# A minibinder against a Trm112 family protein

Target, a Trm112 family protein from a Gammaproteobacteria bacterium: MDKKLLSILCCPVTHKGLSLARSSVLSSVNTAIEAGELLNRDGAVVTEKLKEALVTDDGKTLYPINDGIPVLLEGEACALDQLR

Starting binder, 94 residues: NNNNLSPKEREERRNFRILKEQILIIIDRYKGGKISADEAYSSAKQLAEIMAKIDVSVVVDVLEDVLKKEKLSPVVIEVLEDLLKEFKAKKAAQ

The two are predicted to dock like this:
């Protein structure tokens, strides 16, 4: 992910900044995806593991990156409190 | 009707929504004084270039839609029309 693009992108709900998910967050998310346990905000089960993702400033919400495209849609976001 | 859309049409609608939402956020930040006109242009262009690698027609469609449907200042209209001209040329060259 280009640093310039990251500085431009905003959360579609709060309009605040985003950062790349750290590898520990991706690993935890992908474990939940493999278990069929991760829901997006539309209530759909996330089925594809993530190579990259974005996280909100408060660390609570994840947006997937698919084929280099940040999926910045509220309904496709995942609450990270699911990872307990 | 989402049930009648092909997988390609669903992806196109999804990419349209993603790009449009981010363009509107850039415009809002300019209007709020958080970024300059040059920063808004540069940001919108970079985002549009990334999306155009996947589907330049979606970029053209978004820019046309924003220009048609949104209330925009003359500065924002000029920026978006310049971008639209650029990406129409890229689409025609494919």
């Amino acid at each position: 992910m280009d640093k310039k693009l990251l500085s431009i992108l905003c959360c579609p709900v709060t309009h605040k900044g985003l950062s790349l998910a750290r590898s520990s967050v991706l690993s935890s998310v992908n474990t939940a995806i493999e278990a069929g346990e991760l829901l997006n905000r539309d209530g759909a089960v996330v089925t594809e593991k993530l190579k990259e993702a974005l996280v909100t400033d408060d660390g609570k919400t994840l947006y997937p990156i698919n084929d280099g495209i940040p999926v910045l849609l509220e309904g496709e976001a995942c609450a990270l409190d699911q990872l307990r | 009707n989402n049930n009648n859309l092909s997988p390609k049409e669903r992806e196109e609608r999804r990419n349209f929504r993603i790009l449009k939402e981010q363009i509107l956020i850039i415009i809002d930040r300019y209007k709020g004084g958080k970024i300059s006109a040059d920063e808004a242009y540069s940001s919108a262009k970079q985002l549009a270039e990334i999306m155009a690698k996947i589907d330049v027609s979606v970029v053209v469609d978004v820019l046309e839609d924003v220009l048609k449907k949104e209330k925009l200042s003359p500065v924002v209209i000029e920026v978006l029309e310049d971008l639209l001209k650029e990406f129409k040329a890229k689409k025609a060259a494919q």

## The site

The site combined the target's N-terminal stretch, including Leu5 and Ile8, with a largely hydrophobic loop running from Ile69 to Leu73 and the nearby Glu76. The binder faced it with helices 1 and 2. All structures and outcomes here were computed, and no affinity was measured. Each design made swaps in the working design, the best one so far, and was compared with it.

## Around the target's Ile69 loop

The first design changed aspartate 28 to serine and isoleucine 54 to valine. Asp28 had no steady contact with the target, while Ile54 on helix 2 rested against its Ile69. Predicted binding stayed about the same, so the starting binder remained the working design. Ser28 made no lasting contact either, and Val54 still reached Ile69, suggesting that the missing methyl group mattered little.

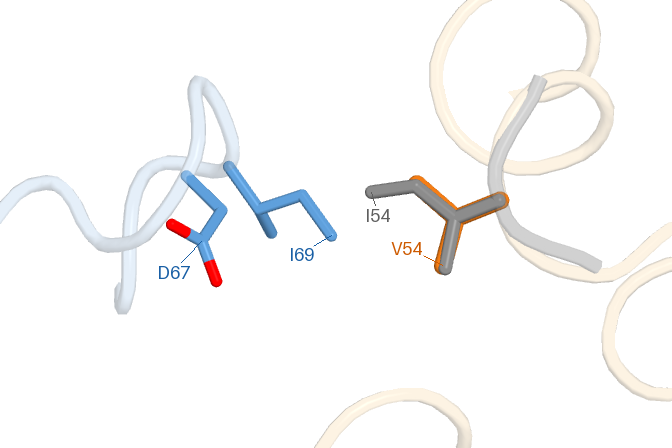
Isoleucine 54 to valine near the target's Asp67 and Ile69, with the old side chain gray, the new one orange and target residues blue. Throughout, dashed lines are the polar contacts of just the one model drawn; the text follows the consensus of the predictions, so the two can differ.

On helix 1, arginine 17 to tryptophan was paired with isoleucine 18 to tyrosine. Arg17 had leaned on the target's Leu73, and Ile18 on its Ile69, Val71 and Leu73. The design was predicted to bind far worse and was dropped. It could not be placed reliably on the target. The aromatic rings may have crowded the loop, though either swap could have been responsible.

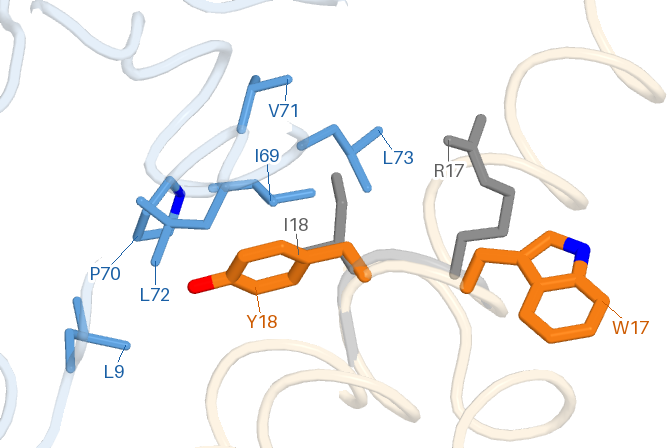
Arginine 17 to tryptophan and isoleucine 18 to tyrosine, overlaid on the earlier pose beside target residues Ile69 to Leu73.

Another design changed isoleucine 54 to threonine, again opposite the target's Ile69. Predicted binding was essentially unchanged, and the swap was not kept. Thr54 held that contact, while the binder's Ile18 lost Ile69 and its Gln46 reached the target's Lys4. Isoleucine, valine and threonine all branch at the beta carbon, and any of them seemed sufficient here.

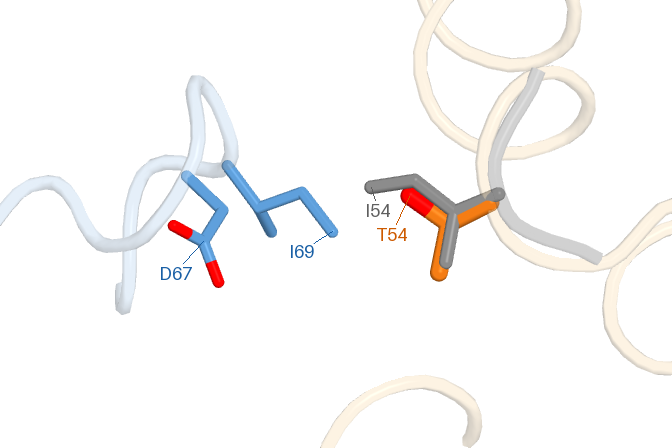
Isoleucine 54 to threonine beside the target's Asp67 and Ile69.

## Facing the target's N-terminal stretch

Isoleucine 25 to lysine came together with arginine 29 to tyrosine. Ile25 had only grazed the target's Cys10 and Pro12, and Arg29 its Ser7, Ile8 and Cys10. The pair was predicted to bind far worse and was discarded. With no dependable pose, the cause was uncertain, but a charged lysine beside nonpolar surface and a rigid ring replacing arginine were both plausible burdens.

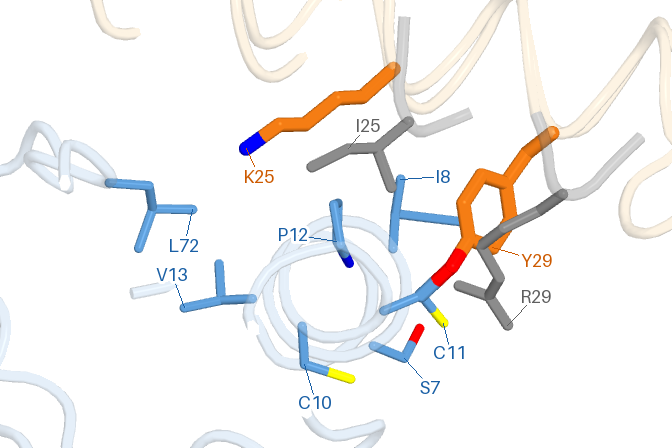
Isoleucine 25 to lysine and arginine 29 to tyrosine near the target's Ser7, Ile8, Cys10 and Pro12.

On helix 2, the swap of leucine 47 to glutamine altered a side chain that lay against the target's Leu5. Predicted binding was far worse, so leucine stayed. No convincing complex emerged. Glutamine is similar in size but polar, and its amide probably made a poor substitute in a leucine-to-leucine contact.

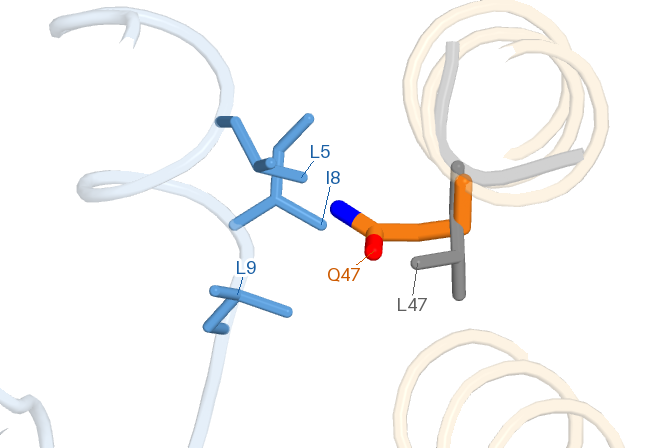
Leucine 47 to glutamine, overlaid on the earlier pose with the target's Leu5, Ile8 and Leu9.

## Along helix 1

The swap of asparagine 15 to glutamine lengthened a residue with no lasting target contact. The design was predicted to bind about as well as the working design, which stayed in place. Gln15 also remained clear of the target, the likely reason it mattered so little. The binder's Ile18 again let go of the target's Ile69 without evident cost.

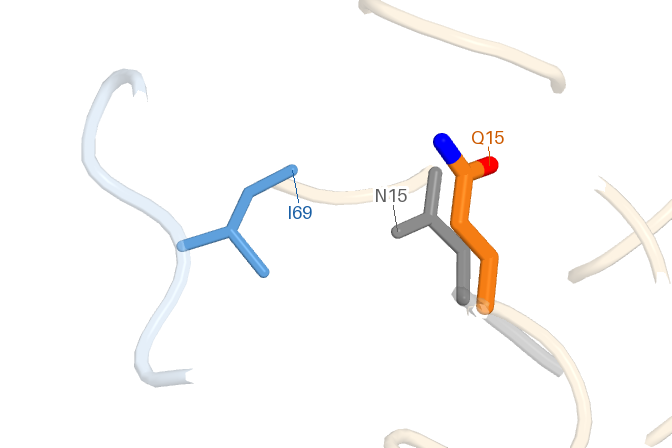
Asparagine 15 to glutamine, shown with the target's Ile69.

Arginine 14 to valine was combined with isoleucine 18 to leucine. Arg14 had lain against the target's Glu76 and formed a salt bridge with it, while Ile18 sat on the hydrophobic loop. This design was predicted to bind far worse and was set aside. Its position on the target was unresolved. Valine cannot pair with a carboxylate and leucine branches differently from isoleucine, so either could have contributed.

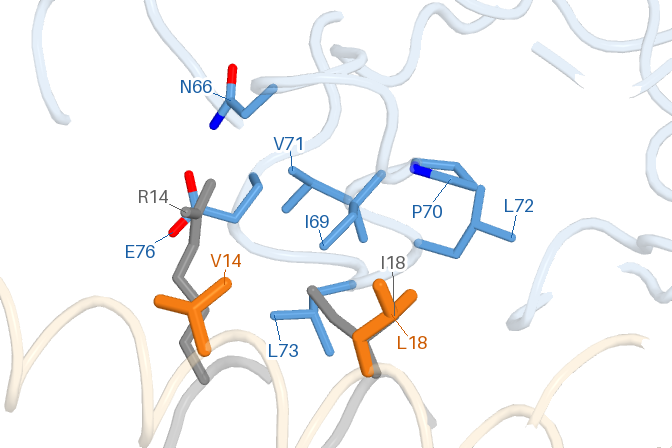
Arginine 14 to valine and isoleucine 18 to leucine near the target's Ile69, Val71, Leu73 and Glu76.

A single swap, arginine 14 to isoleucine, then replaced the partner of the target's Glu76. The prediction was for worse binding, and it was not adopted. No trustworthy pose was found. Like valine, isoleucine offers a nearby acid neither charge nor hydrogen bonds, which suggested that this position preferred a polar side chain.

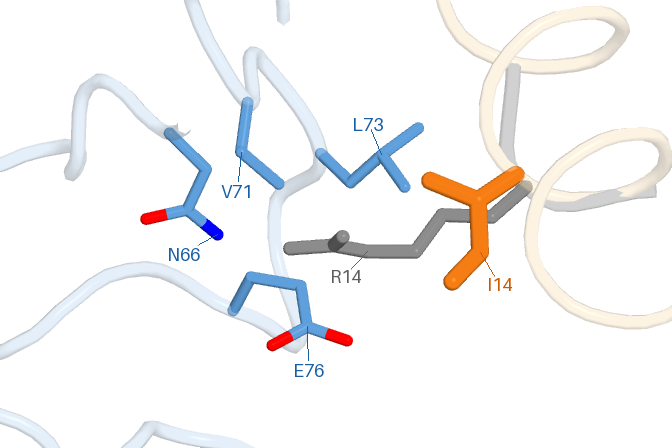
Arginine 14 to isoleucine beside the target's Asn66, Val71, Leu73 and Glu76.

Arginine 29 to tyrosine was tried alone, where arginine had brushed the target's Ser7, Ile8 and Cys10. It was predicted to bind worse and was rejected. The placement was uncertain, and such light contacts did not explain the loss. The drop was smaller than when Lys25 accompanied it, hinting that the lysine had carried its own cost.

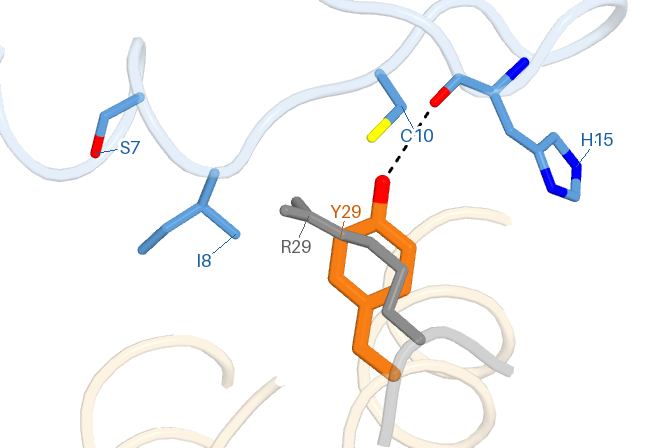
Arginine 29 to tyrosine near the target's Ser7, Ile8, Cys10 and His15.

Isoleucine 18 to leucine returned, now with glutamate 21 to glutamine. Ile18 had contacted the target's Ile69, Val71 and Leu73, while Glu21 had skimmed its Pro12, Leu72 and Leu73. Predicted binding was worse, and neither swap was retained. The model gave no firm arrangement. Both swaps preserved size, so branching at 18 or charge at 21 may have mattered.

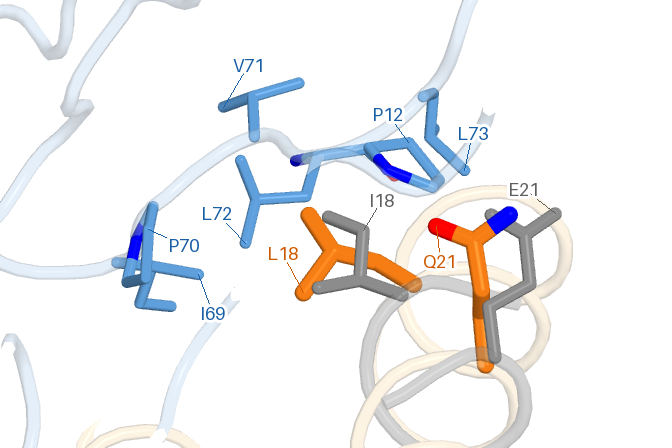
Isoleucine 18 to leucine and glutamate 21 to glutamine beside the target's Pro12 and residues Ile69 to Leu73.

## Across both helices

One design joined arginine 14 to histidine with isoleucine 50 to phenylalanine. Arg14 had bridged to the target's Glu76, whereas Ile50 on helix 2 had only just reached its Gly68. It was predicted to bind far better and became the working design. His14 now lay against the target's Leu73, and Phe50 against its Leu5 and Pro70, while the binder's Ile18 and Met51 lost the target's Ile69. The phenyl ring may have filled space between the two parts of the site, but neither swap could be credited alone. The salt bridge from position 14 was evidently dispensable in this combination.

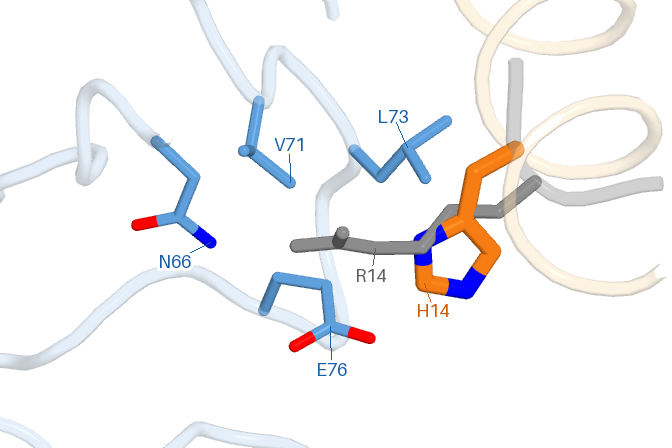
Arginine 14 to histidine near the target's Asn66, Val71, Leu73 and Glu76.

On that background, glutamine 22 to leucine was made alongside glutamine 46 to aspartate. Gln22 had been touching the target's Leu9 and Leu72 and hydrogen bonding to its Cys10 backbone, and Gln46 had rested on its Ile8. Predicted binding was far better, and both swaps were carried forward.

The pose shifted. Leu22 nestled among the target's Leu9, Pro70 and Leu72, while Asp46 sat close to the like-charged Asp2 of the target. The binder's Arg17 gained a salt bridge with Glu76, its Glu21 met Leu73, and its Ile25 moved from Cys10 to Leu9. Its His14 and Ile18 both left the target's Leu73. Replacing an amide with leucine in nonpolar surroundings was the likelier source of the gain, although the swaps were never separated.

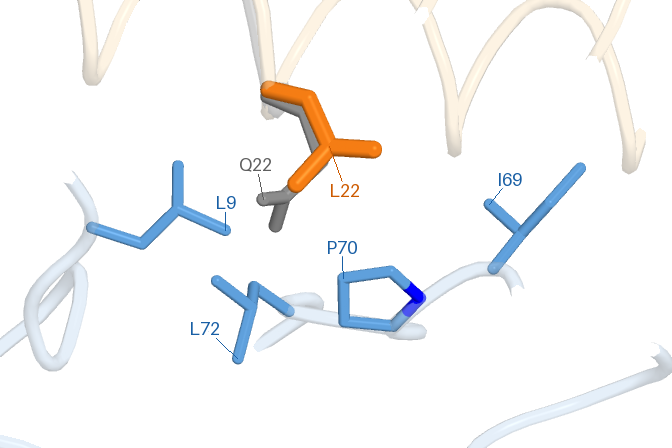
Glutamine 22 to leucine among the target's Leu9, Ile69, Pro70 and Leu72, with the old binder laid onto the new pose.

## Near the target's Ile8, Leu9 and Leu73

Arginine 29 to tyrosine was revisited in this pose, where Arg29 hydrogen bonded to the backbone of the target's Ser7 and Ile8 and lay along its Ile8 and Cys10. The design was predicted to bind far worse and was dropped. It had no reliable placement. Tyrosine probably could not reproduce arginine's flexible reach and multiple donor groups, which may have mattered more now that they were engaged.

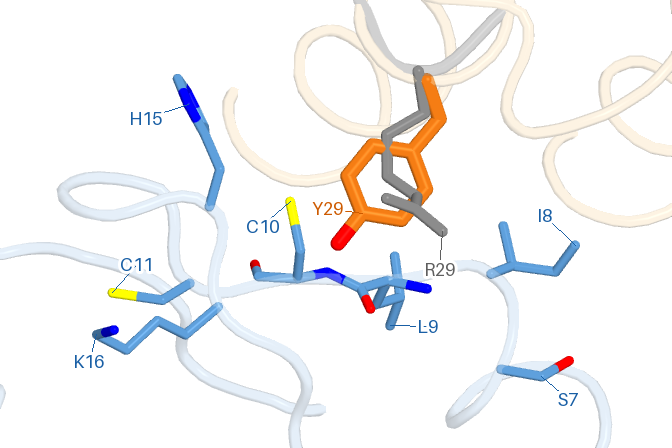
Arginine 29 to tyrosine, overlaid on the earlier pose near target residues Ser7 to Cys11.

Glutamate 21 to phenylalanine was coupled with arginine 29 to threonine. Glu21 had rested on the target's Leu73, and Arg29 had held the backbone at its Ser7 and Ile8. Far worse binding was predicted, leaving the working design unchanged. The complex was poorly defined. Threonine was probably too short to reach that backbone, though the ring at 21 may also have interfered.

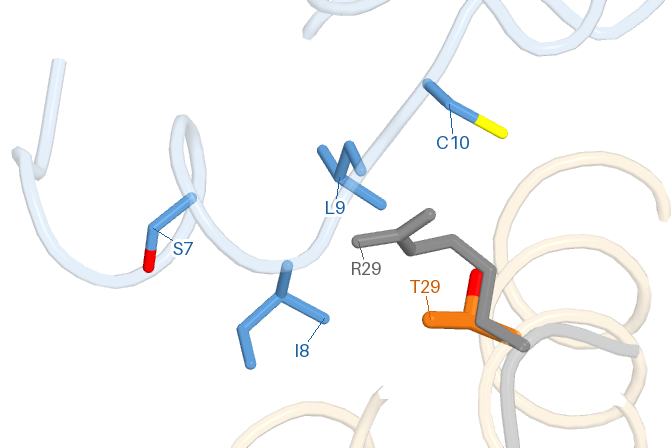
Arginine 29 to threonine, overlaid on the earlier pose with target residues Ser7 to Cys10.

Next came glutamate 21 to alanine with serine 43 to lysine, at residues touching the target's Leu73 and Ile8, respectively. This pair was predicted to bind far worse and was not kept. No clear binding mode remained. Alanine may have given up the Leu73 contact, or the long, charged lysine may have crowded Ile8.

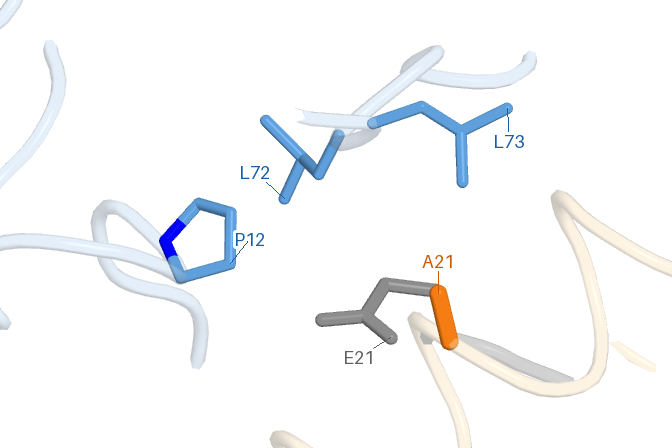
Glutamate 21 to alanine, overlaid on the earlier pose beside the target's Pro12, Leu72 and Leu73.

A lone swap, leucine 22 to tyrosine, enlarged the side chain seated among the target's Leu9, Pro70 and Leu72. Predicted binding became far worse, so Leu22 was retained. The variant could not be positioned with confidence. The space had accommodated glutamine and leucine, but was probably too tight for a rigid ring with a hydroxyl.

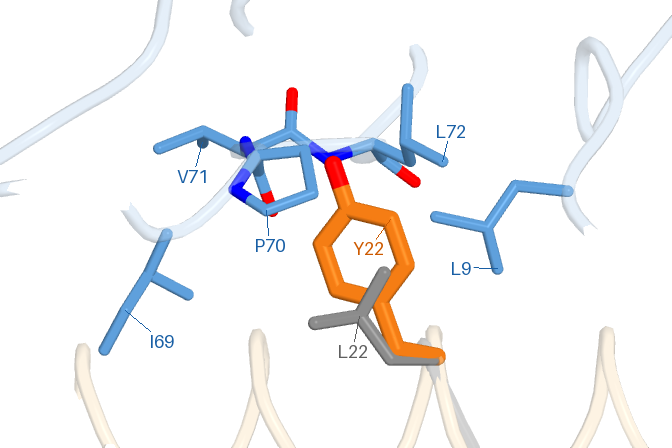
Leucine 22 to tyrosine, overlaid on the earlier pose with the target's Leu9 and residues Ile69 to Leu72.

Glutamate 21 to aspartate and leucine 22 to alanine shortened neighboring residues, one against the target's Leu73 and the other against its Leu9, Pro70 and Leu72. The result was predicted to bind far worse and was discarded. No settled pose emerged. Alanine likely left a hydrophobic space unfilled, although aspartate's shorter reach and weaker helix preference could have contributed.

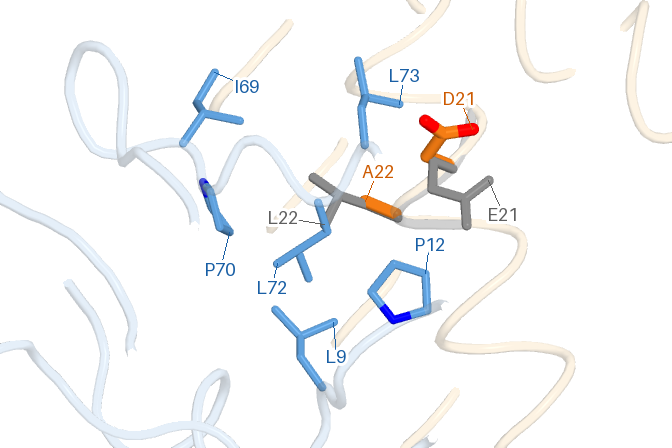
Glutamate 21 to aspartate and leucine 22 to alanine, overlaid on the earlier pose near the target's Leu9, Pro70, Leu72 and Leu73.

Glutamate 21 to leucine was paired with glutamate 39 to glutamine. The old residues had touched the target's Leu73 and Ile8, respectively. The design was predicted to bind far worse and went no further. Its placement was unreliable, and the old contacts offered no clear explanation, since leucine might have suited Leu73. Losing two negative charges was one possible cause.

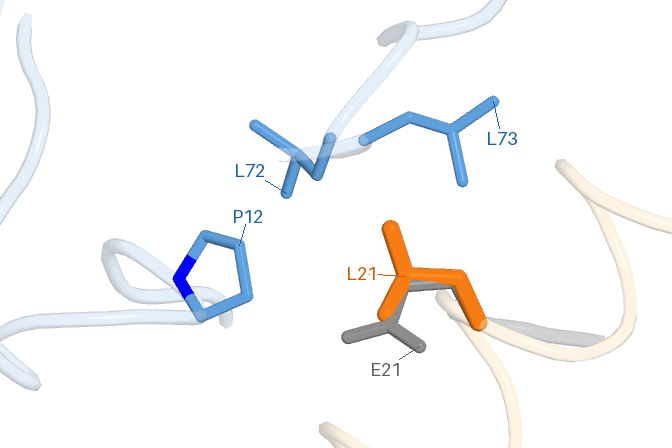
Glutamate 21 to leucine, overlaid on the earlier pose beside the target's Pro12, Leu72 and Leu73.

## Helix 2 beside the target's Ile69

The swap of phenylalanine 50 to threonine replaced a ring that, since the pose shifted, had lain along the target's Asp67, Gly68 and Ile69. It was predicted to bind better and became the working design. Thr50 kept only the Ile69 contact. A small, partly polar side chain may have suited this edge of the loop once the ring no longer reached the target's Leu5 and Pro70.

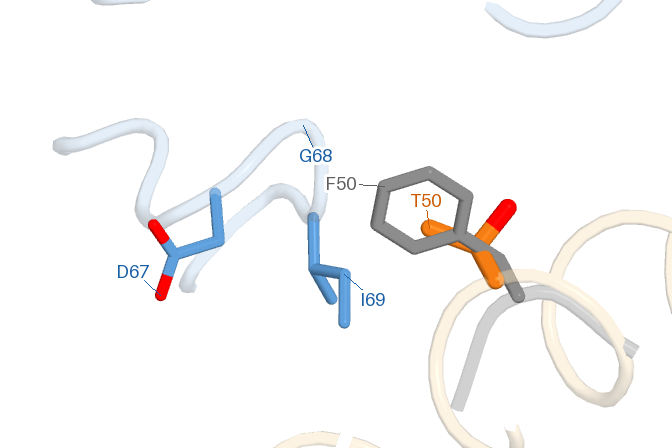
Phenylalanine 50 to threonine beside the target's Asp67, Gly68 and Ile69.

## What the target wants from a binder

That design was the best overall, carrying His14, Leu22, Asp46 and Thr50. It had a confidently modelled interface and was predicted to bind far better than the starting binder.

Final binder: NNNNLSPKEREERHNFRILKELILIIIDRYKGGKISADEAYSSAKDLAETMAKIDVSVVVDVLEDVLKKEKLSPVVIEVLEDLLKEFKAKKAAQ

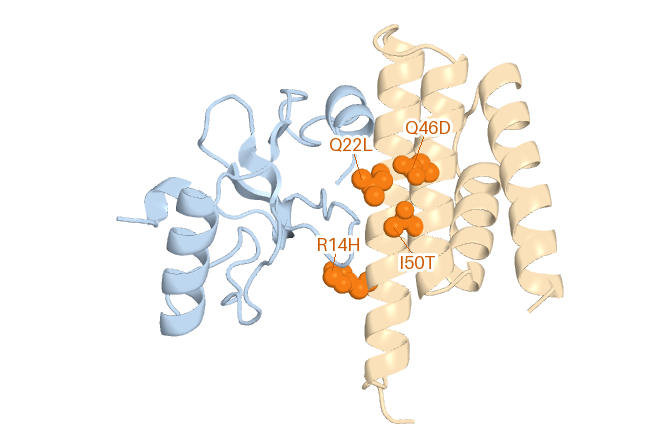
The final complex, with the target pale blue, the binder pale orange and side chains differing from the start as orange spheres.

The predictions favored a hydrophobic center built from aliphatic side chains. The binder's Leu22 fitted among the target's Leu9, Pro70 and Leu72, supported by Ile25 and Ile26 on Leu9, Ile18 on Val71 and Leu47 on Leu5. Its Ile35 and Ser43 met the target's Ile8, and its Thr50 and Met51 met Ile69.

Around that center, the predictions favored polar groups with the right reach. The binder's Arg29 hydrogen bonded to the target's backbone at Ser7 and Ile8. The target's Glu76 took a salt bridge from Arg17 and, in the final model, a hydrogen bond from His14. The binder's Glu21 lay against the target's Leu73, and every design replacing it fared worse, though each also carried another swap. Asp46 was never shown to help by itself and remained near a like charge.

Position 54 tolerated valine or threonine, and position 15 tolerated glutamine, in the starting pose. The clearest things to avoid, by these predictions, were tyrosine at 22 or 29, glutamine at 47 and isoleucine at 14. At position 50, the final pose favored a small threonine over an aromatic ring.